# Changes to a minibinder against 3-methyl-2-oxobutanoate hydroxymethyltransferase

The target was 3-methyl-2-oxobutanoate hydroxymethyltransferase from a Flavobacteriaceae bacterium.

Target sequence: MQFTKRTLIVLMIFSIGSLFGQSKPSDLVKTFFEDFHRQDTLQLANHFVSDAVMKSISQDATGQTKISTLAIERFVQSIGSMPSNRKFEEKILAYEVKEDGLMAKVWTPYEFYIDQKLSHTVVNLFVLSKINEEWKIVFLIDTRYR

Starting binder sequence: SEREERLEAIRETAEQIREAVRNGASAEELARLLKRVHELGYEAGSDDANELIEQSFDLIQAVFAGDYPSPEQLQEELEQTADAAEEYVENQ

Modelled complex:
């Protein structure tokens, strides 16, 4: 029966896809943005190693460069605290990848929209390490422009 | 009415923000209150709530990042958000 065989193939494809869904560095980063969008704080935190470092670069009101270090726990809490009744849209403009075996970097120019209006632009640099066949974030740094 | 209940909830949340400031509440508690008042203001669907909506939204991010010039300025902005909430209610 072709119907039964097609059903089994679809189920197996979903299972296989889940097992290999983060084999590329860019796949980890795509999943990160999906979890970010859903405000899924548990899965968002799981993308980081326990001692990962996050930094943000911006300018203060006087135009001086400001560098903030943010604990991953605080970052995840801030995303979970974003109001759910406001419409956010994440537009990732590119995934520029370089990979060296157990290490990768992913450069993502990115626009953040609130209620269909551009709120800020960001460039993210994800530094990843492959641990137990999964890519994990070791270091994340961004720049933010309003 | 749903409108009257929303206005009372905004007023109550503003008082909770003031109390949280006085008691030195955690970032988590401040963010919860800011999220609440933001959601209530946003649901009102009125331009009169815009100051409340934007101030509360900006402060949610600031309390976790520590992105403020001083603890005193953060407290002032929290009080200003409570003021905006009360002013919105009074003008309805």

All structures here were modeled, so every effect on binding is a prediction rather than a measurement.

## Glu28 to Tyr, Lys35 to Met, His38 to Asn and Asp67 to Gln

The starting binder served as the first template. On its second helix, Glu28 paired with target Arg74 and hydrogen-bonded to Gln77, Lys35 lay against target Ser81 and Pro83, and His38 met target Pro83 and Arg86. Binder Asp67, in a loop, paired with target Lys66.

Predicted affinity decreased sharply with these four changes, and the variant had no reliable pose. Losing the salt bridges may have contributed, though no change could be singled out.

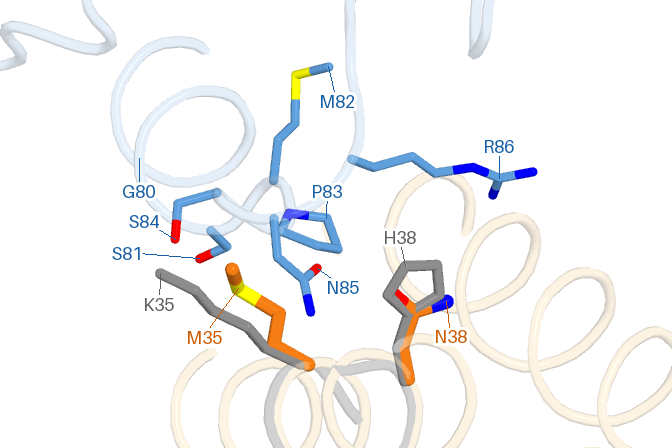
Lys35 to Met and His38 to Asn, overlaid on the template's pose near target Ser81, Pro83 and Arg86, with old side chains gray, new ones orange and target residues blue. The close-ups each come from a single predicted structure, whose polar contacts are dashed; the discussion ignores those that don't recur across predictions.

## Glu28 to Asp, Lys35 to Met, Glu43 to Ala and Glu54 to Asp

This variant shortened Glu28 and Glu54, the partners of target Arg74 and Arg86. It also replaced Lys35, beside target Pro83, and Glu43, which grazed target Asn85.

The predicted effect was strongly negative, and the binder could not be placed with confidence. Aspartate keeps the charge but is a methylene shorter, so the arginines may have been out of reach; the other changes could equally have been responsible.

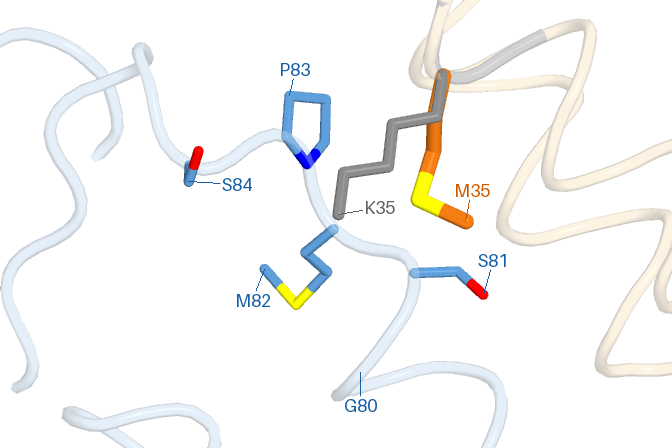
Lys35 to Met, overlaid on the template's pose beside target Gly80 through Ser84.

## Tyr42 to Phe

Binder Tyr42, on helix 2, rested against target Asn85, Arg86 and Asp115 and hydrogen-bonded to the aspartate. Changing it to phenylalanine was expected to hurt, and left the pose uncertain. Only the hydroxyl was removed, which suggests that its hydrogen bond helped hold the starting arrangement.

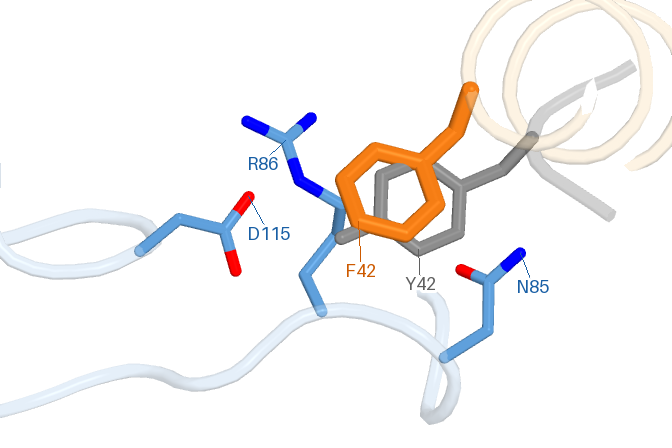
Tyr42 to Phe with target Asn85, Arg86 and Asp115.

## Glu54 to Ser

From helix 3, binder Glu54 formed a salt bridge with target Arg86. Serine here produced a large decrease in predicted affinity, with no dependable model of the complex. A short, neutral side chain cannot replace that ion pair, on which the starting pose probably relied.

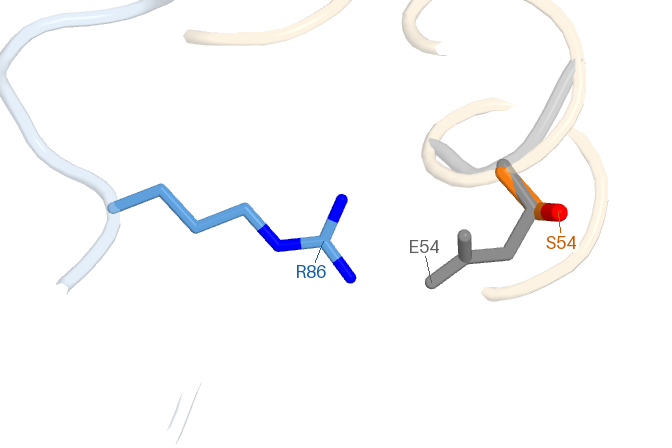
Glu54 to Ser, overlaid on the template's pose next to target Arg86.

## Tyr42 to Leu

Leucine replaced the binder tyrosine that lay against target Asn85, Arg86 and Asp115. The predicted effect was strongly negative, and no clear pose emerged. Since leucine fared worse than phenylalanine, the flat aromatic ring probably contributed something beyond carrying the hydroxyl.

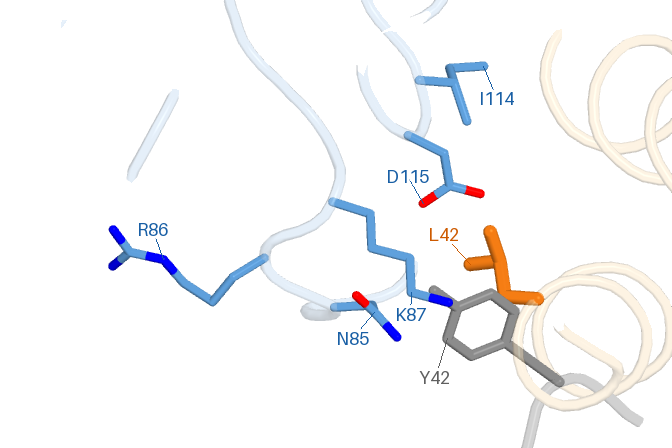
Tyr42 to Leu among target Asn85, Arg86, Lys87, Ile114 and Asp115.

## Lys35 to Met, Glu39 to Met, Phe57 to Ile and Phe64 to Trp

Binder Lys35 touched target Ser81 and Pro83, and Glu39 touched target Asn85. On helix 3, Phe57 sat against target Pro83, Phe88 and Ile114, while Phe64 covered target Gln77, Ser78 and Ser81.

Together the changes were expected to hurt badly. With no trustworthy pose, the cause stayed unclear, although reshaping both phenylalanines could have spoiled the fit.

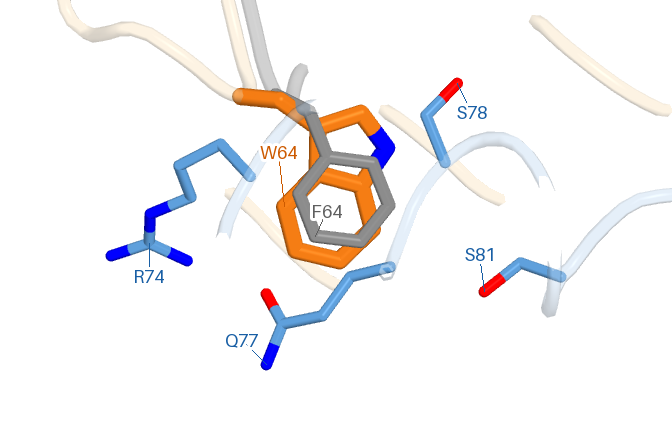
Phe64 to Trp with target Arg74, Gln77, Ser78 and Ser81.

## Tyr42 to Phe, Gly45 to Pro and Phe57 to Met

Binder Tyr42 hydrogen-bonded to target Asp115, the loop residue Gly45 had no lasting contact, and Phe57 lay on target Pro83, Phe88 and Ile114. Predicted affinity increased with the three changes, and this variant became the template.

The binder shifted. Met57 settled against target Met82, Phe88 and Phe112, while Phe42 only brushed target Arg86 and Pro45 found no regular partner. Binder Glu54 lost its salt bridge, but Lys35, Glu39 and Asn50 gained hydrogen bonds to target Gly80, Ser84 and Ile114, respectively. Tyr42 to Phe had been unfavorable alone, so its companions presumably allowed a pose that no longer needed the hydroxyl.

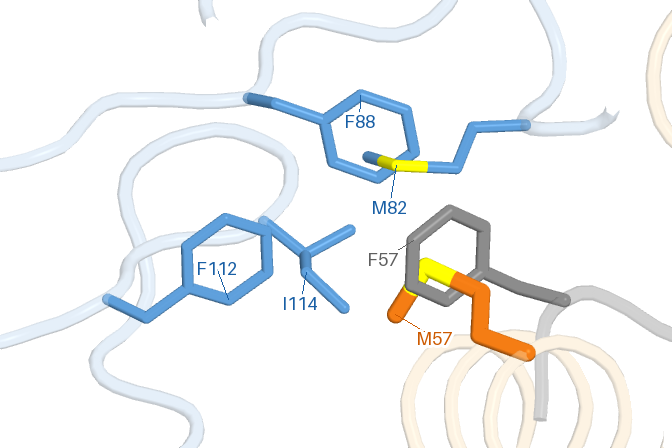
Phe57 to Met, with the old binder overlaid on the new pose, near target Met82, Phe88, Phe112 and Ile114.

## His38 to Met

In the new template, binder His38 leaned on target Pro83. Methionine had a positive predicted effect and was carried forward.

The pose moved again, and Met38 reached target Met82 and Phe88 as well as Pro83. Binder Lys35 traded target Gly80 and Ser81 for Met82 and Pro83, and binder Phe42 gained target Asn85. A flexible, nonpolar side chain probably suited this hydrophobic patch better than a polar imidazole.

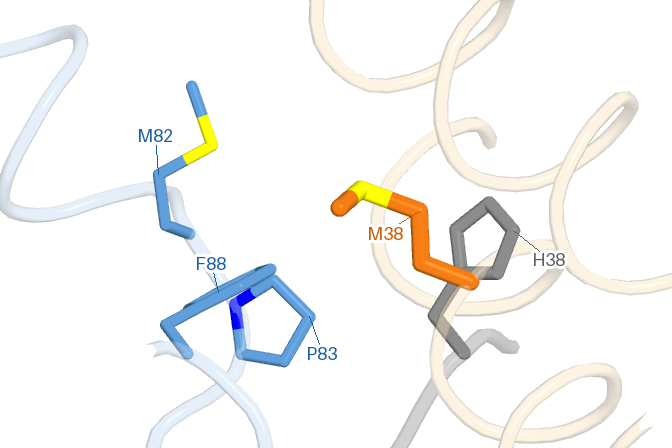
His38 to Met with target Met82, Pro83 and Phe88.

## Glu28 to Asp, Glu39 to Arg, Pro45 to Thr and Tyr68 to Leu

Binder Glu28 engaged target Arg74 and Gln77, Glu39 lay on target Pro83, and Pro45 now touched target Asp115. Tyr68, in a binder loop, had no consistent partner.

A steep decrease in predicted affinity followed, and the binder's position was unresolved. The shorter acid, the charge reversal and the loss of a loop-stiffening proline were all plausible causes.

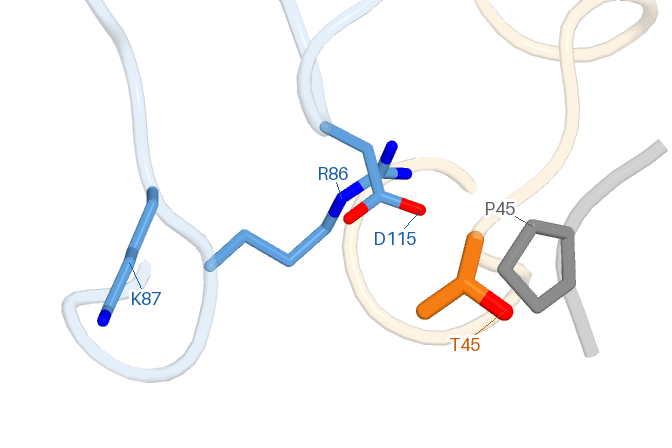
Pro45 to Thr near target Arg86, Lys87 and Asp115.

## Phe42 to Met, Asp58 to Ser, Gln61 to Met and Tyr68 to Gln

Binder Phe42 nestled among target Pro83, Asn85, Lys87, Phe88 and Ile114. On helix 3, Asp58 paired with target Arg146, and Gln61 touched target Met82 and hydrogen-bonded to Arg144. Binder Tyr68 made no stable contact.

Predicted affinity was essentially unchanged, so the template stayed. Met42 kept much of the ring's packing and Met61 reached target Phe75, but Ser58 gave up the salt bridge and Gln68 merely skimmed target Ser68. Gains and losses may have canceled.

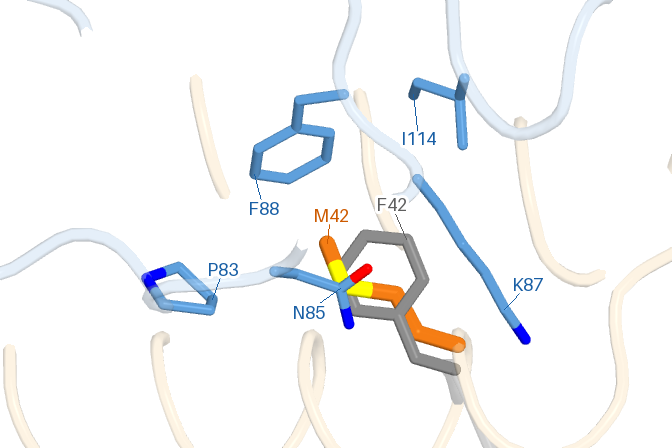
Phe42 to Met among target Pro83, Asn85, Lys87, Phe88 and Ile114.

## Ile53 to Phe, Glu54 to Leu and Ala65 to Asn

These changes all fell on binder helix 3. Ile53 touched target Ile114, and Ala65 touched target Leu70. Glu54 also met target Ile114, hydrogen-bonded to Ser119 and paired with Arg146.

The predicted effect was large and negative. Phe53 added target Pro83 and Asn65 stayed on target Leu70, but Leu54 retained only target Ile114, and binder Met38 slipped off target Met82 and Phe88. Losing the glutamate's polar contacts was a likely cost, perhaps compounded by crowding from the new ring.

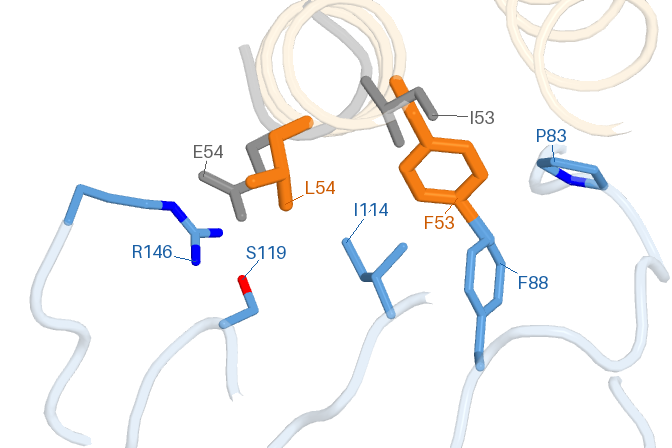
Glu54 to Leu and Ile53 to Phe with target Pro83, Phe88, Ile114, Ser119 and Arg146.

## Lys35 to Arg, Asp47 to Gln, Ile60 to Val and Tyr68 to Leu

Binder Lys35 lay across target Met82 and Pro83, Asp47 paired with target Lys117, and Ile60 touched target Ser78 and Met82. Binder Tyr68 had no regular partner.

This combination was expected to hurt. Arg35 and Val60 kept the same neighbors and Leu68 gained none, whereas Gln47 hardly reached target Lys117. The missing salt bridge or looser packing by the smaller valine could account for the loss.

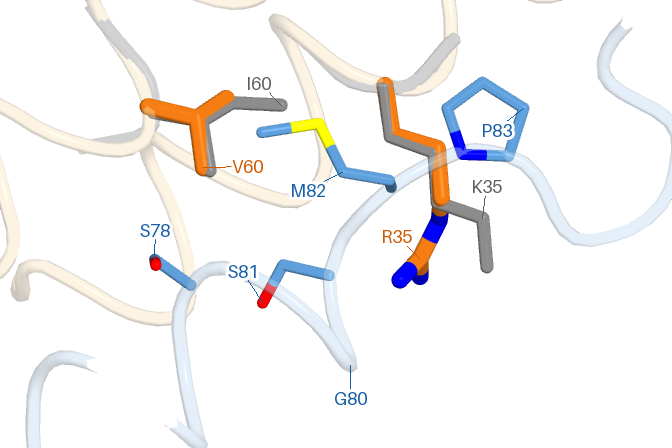
Lys35 to Arg and Ile60 to Val near target Ser78, Met82 and Pro83.

## Met38 to His, Phe42 to Leu, Gln61 to Tyr and Tyr68 to Phe

Binder Met38 and Phe42 shared the patch around target Pro83 and Phe88, Gln61 met target Met82 and Arg144, and Tyr68 was largely free of the target.

Predicted affinity decreased greatly, leaving no credible pose. The variant undid the favorable methionine and removed the ring at position 42, so it said little about the other two changes.

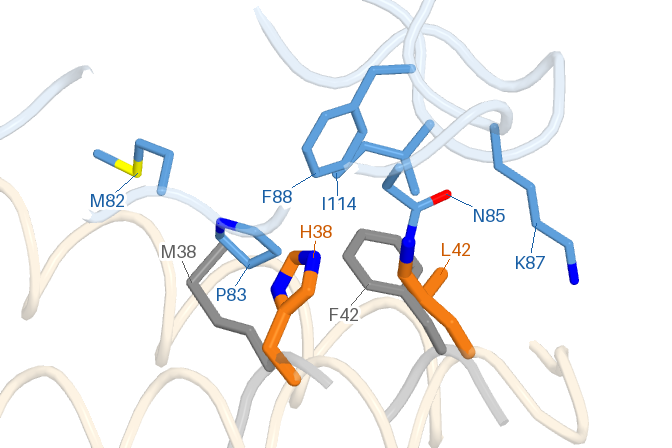
Phe42 to Leu and Met38 to His with target Met82, Pro83, Phe88 and Ile114.

## Arg36 to Gln, Ser56 to Gly, Gln61 to Phe and Tyr68 to Gln

Of these binder residues, only Gln61 consistently touched the target, at Met82 and Arg144. The changes were expected to help, and all four entered the template.

Phe61 fitted against target Phe75, Ser78, Ile79, Met82 and Arg144. Gln68 lay along target Ile67 and Ser68, with a backbone hydrogen bond to the serine. Binder Gln36 and Gly56 made no lasting contact, and Met38 lost target Met82 and Phe88. Filling a largely hydrophobic site with a ring seems the likeliest benefit, but no variant isolated it.

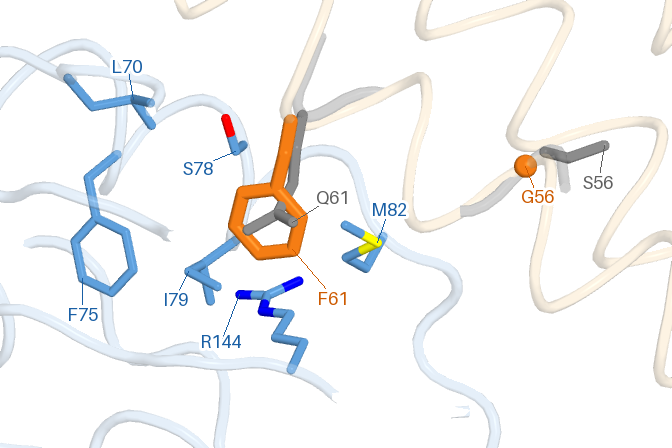
Gln61 to Phe and Ser56 to Gly with target Phe75, Ser78, Ile79, Met82 and Arg144.

## Met38 to Leu, Phe42 to Gln and Met57 to Thr

Binder Met38 now touched just target Pro83, Phe42 occupied its site around target Phe88, and Met57 rested on target Met82 and Phe112. Changing all three had a negative predicted effect.

Leu38 stayed on the proline, Gln42 exchanged the ring's packing for a hydrogen bond to the backbone of target Ser84, and Thr57 swapped target Phe112 for Pro83. Binder Phe61 also lost target Ser78, Ile79 and Met82, suggesting that these hydrophobic positions supported one another.

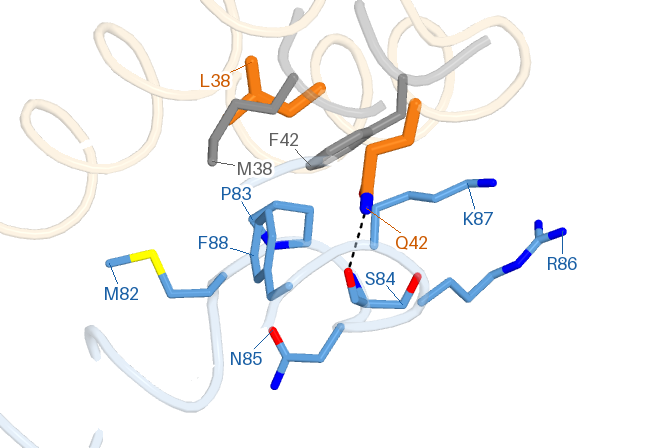
Phe42 to Gln and Met38 to Leu along target Met82 through Phe88.

## Met38 to Leu

Here binder Met38, lying on target Pro83, was changed alone. Predicted affinity decreased.

Leucine still touched the proline, but the pose shifted and binder Phe42 came away from target Pro83, Lys87 and Phe88. Gains such as a salt bridge from binder Glu28 to target Arg74 did not compensate. Hydrophobicity was apparently insufficient here; unbranched methionine may have let the neighboring ring seat properly.

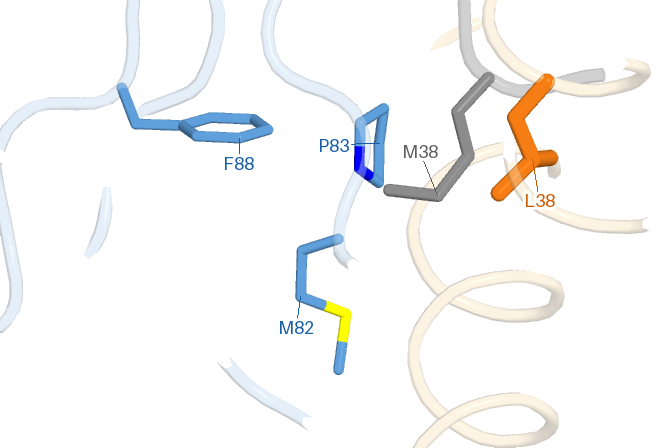
Met38 to Leu with target Met82, Pro83 and Phe88.

## Lys35 to Tyr

Binder Lys35 stretched over target Met82 and Pro83. Tyrosine in its place was expected to hurt severely, and gave no reliable pose to explain why. Lysine's slender chain can lie along a nonpolar surface where a broad, rigid ring might not fit.

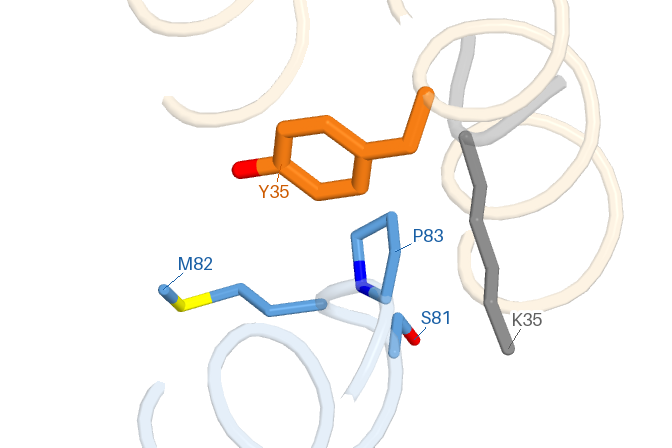
Lys35 to Tyr beside target Ser81, Met82 and Pro83.

## Asp47 to Glu

Early in helix 3, binder Asp47 formed a salt bridge with target Lys117. Lengthening it had a roughly neutral predicted effect, and the template kept aspartate. Glu47 made only glancing contact with the lysine, so a close ion pair there was probably dispensable.

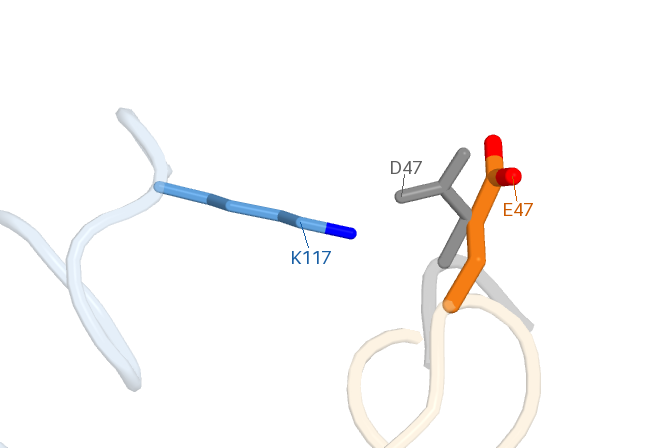
Asp47 to Glu with target Lys117.

## Ala31 to Gly, Pro45 to Arg, Ile53 to Leu and Ala65 to Gly

Binder Ala31 grazed target Ser81, while binder Pro45, Ile53 and Ala65 rested on target Asp115, Ile114 and Leu70, respectively.

The predicted effect was strongly negative, with no well-defined complex. Putting glycines into two helices and removing a loop proline may have loosened the binder itself, though the changes were not separated.

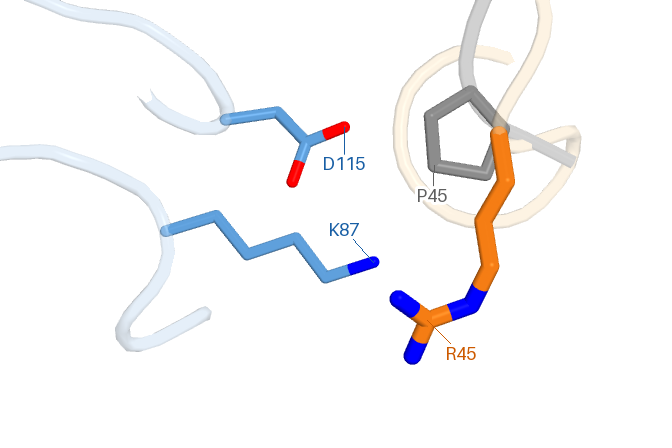
Pro45 to Arg, overlaid on the template's pose near target Lys87 and Asp115.

## The final design and what the predictions favor

The best design carried His38 to Met, Tyr42 to Phe, Gly45 to Pro and Phe57 to Met, together with Arg36 to Gln, Ser56 to Gly, Gln61 to Phe and Tyr68 to Gln. Its predicted affinity was far higher than the starting binder's, and its interface was modeled with confidence.

Final binder sequence: SEREERLEAIRETAEQIREAVRNGASAEELARLLKQVMELGFEAPSDDANELIEQGMDLIFAVFAGDQPSPEQLQEELEQTADAAEEYVENQ

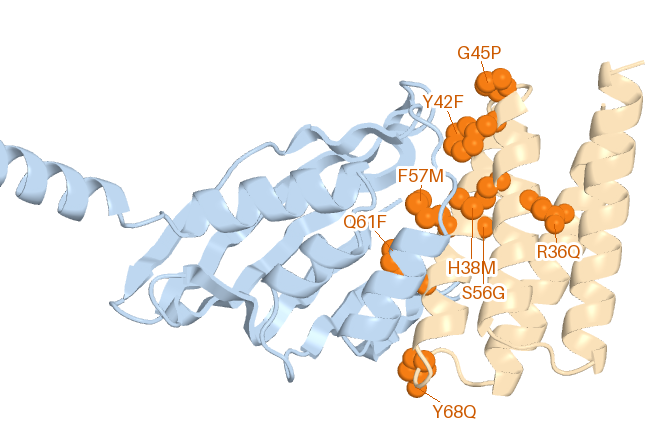
The final complex, with the target pale blue, the binder pale orange and side chains that differ from the start as orange spheres.

The predictions favor well-fitted nonpolar side chains around target Met82 and Pro83. On binder helix 2, that means slender Lys35, methionine rather than histidine or leucine at 38, and Phe42 against target Phe88 and Ile114, although phenylalanine was accepted only alongside other changes. On helix 3, it means Ile53 on target Ile114, Met57 reaching target Phe112, and Ile60, Phe61 and Phe64 covering the target helix around Ser78. Most of these preferences rest on grouped changes.

Around this core, the models favor polar partners: binder Glu54 at target Ser119, Asp58 at target Arg146, and binder Asp67 and Gln68 along the target strand from Ile67 to Thr69. Either acid appears acceptable at binder position 47.

The predictions argue against tyrosine at binder position 35, leucine at 38 or 42, and shortening or neutralizing Glu54. They also suggest judging each change by the whole interface, since a side chain can keep its own contact while its neighbors lose theirs.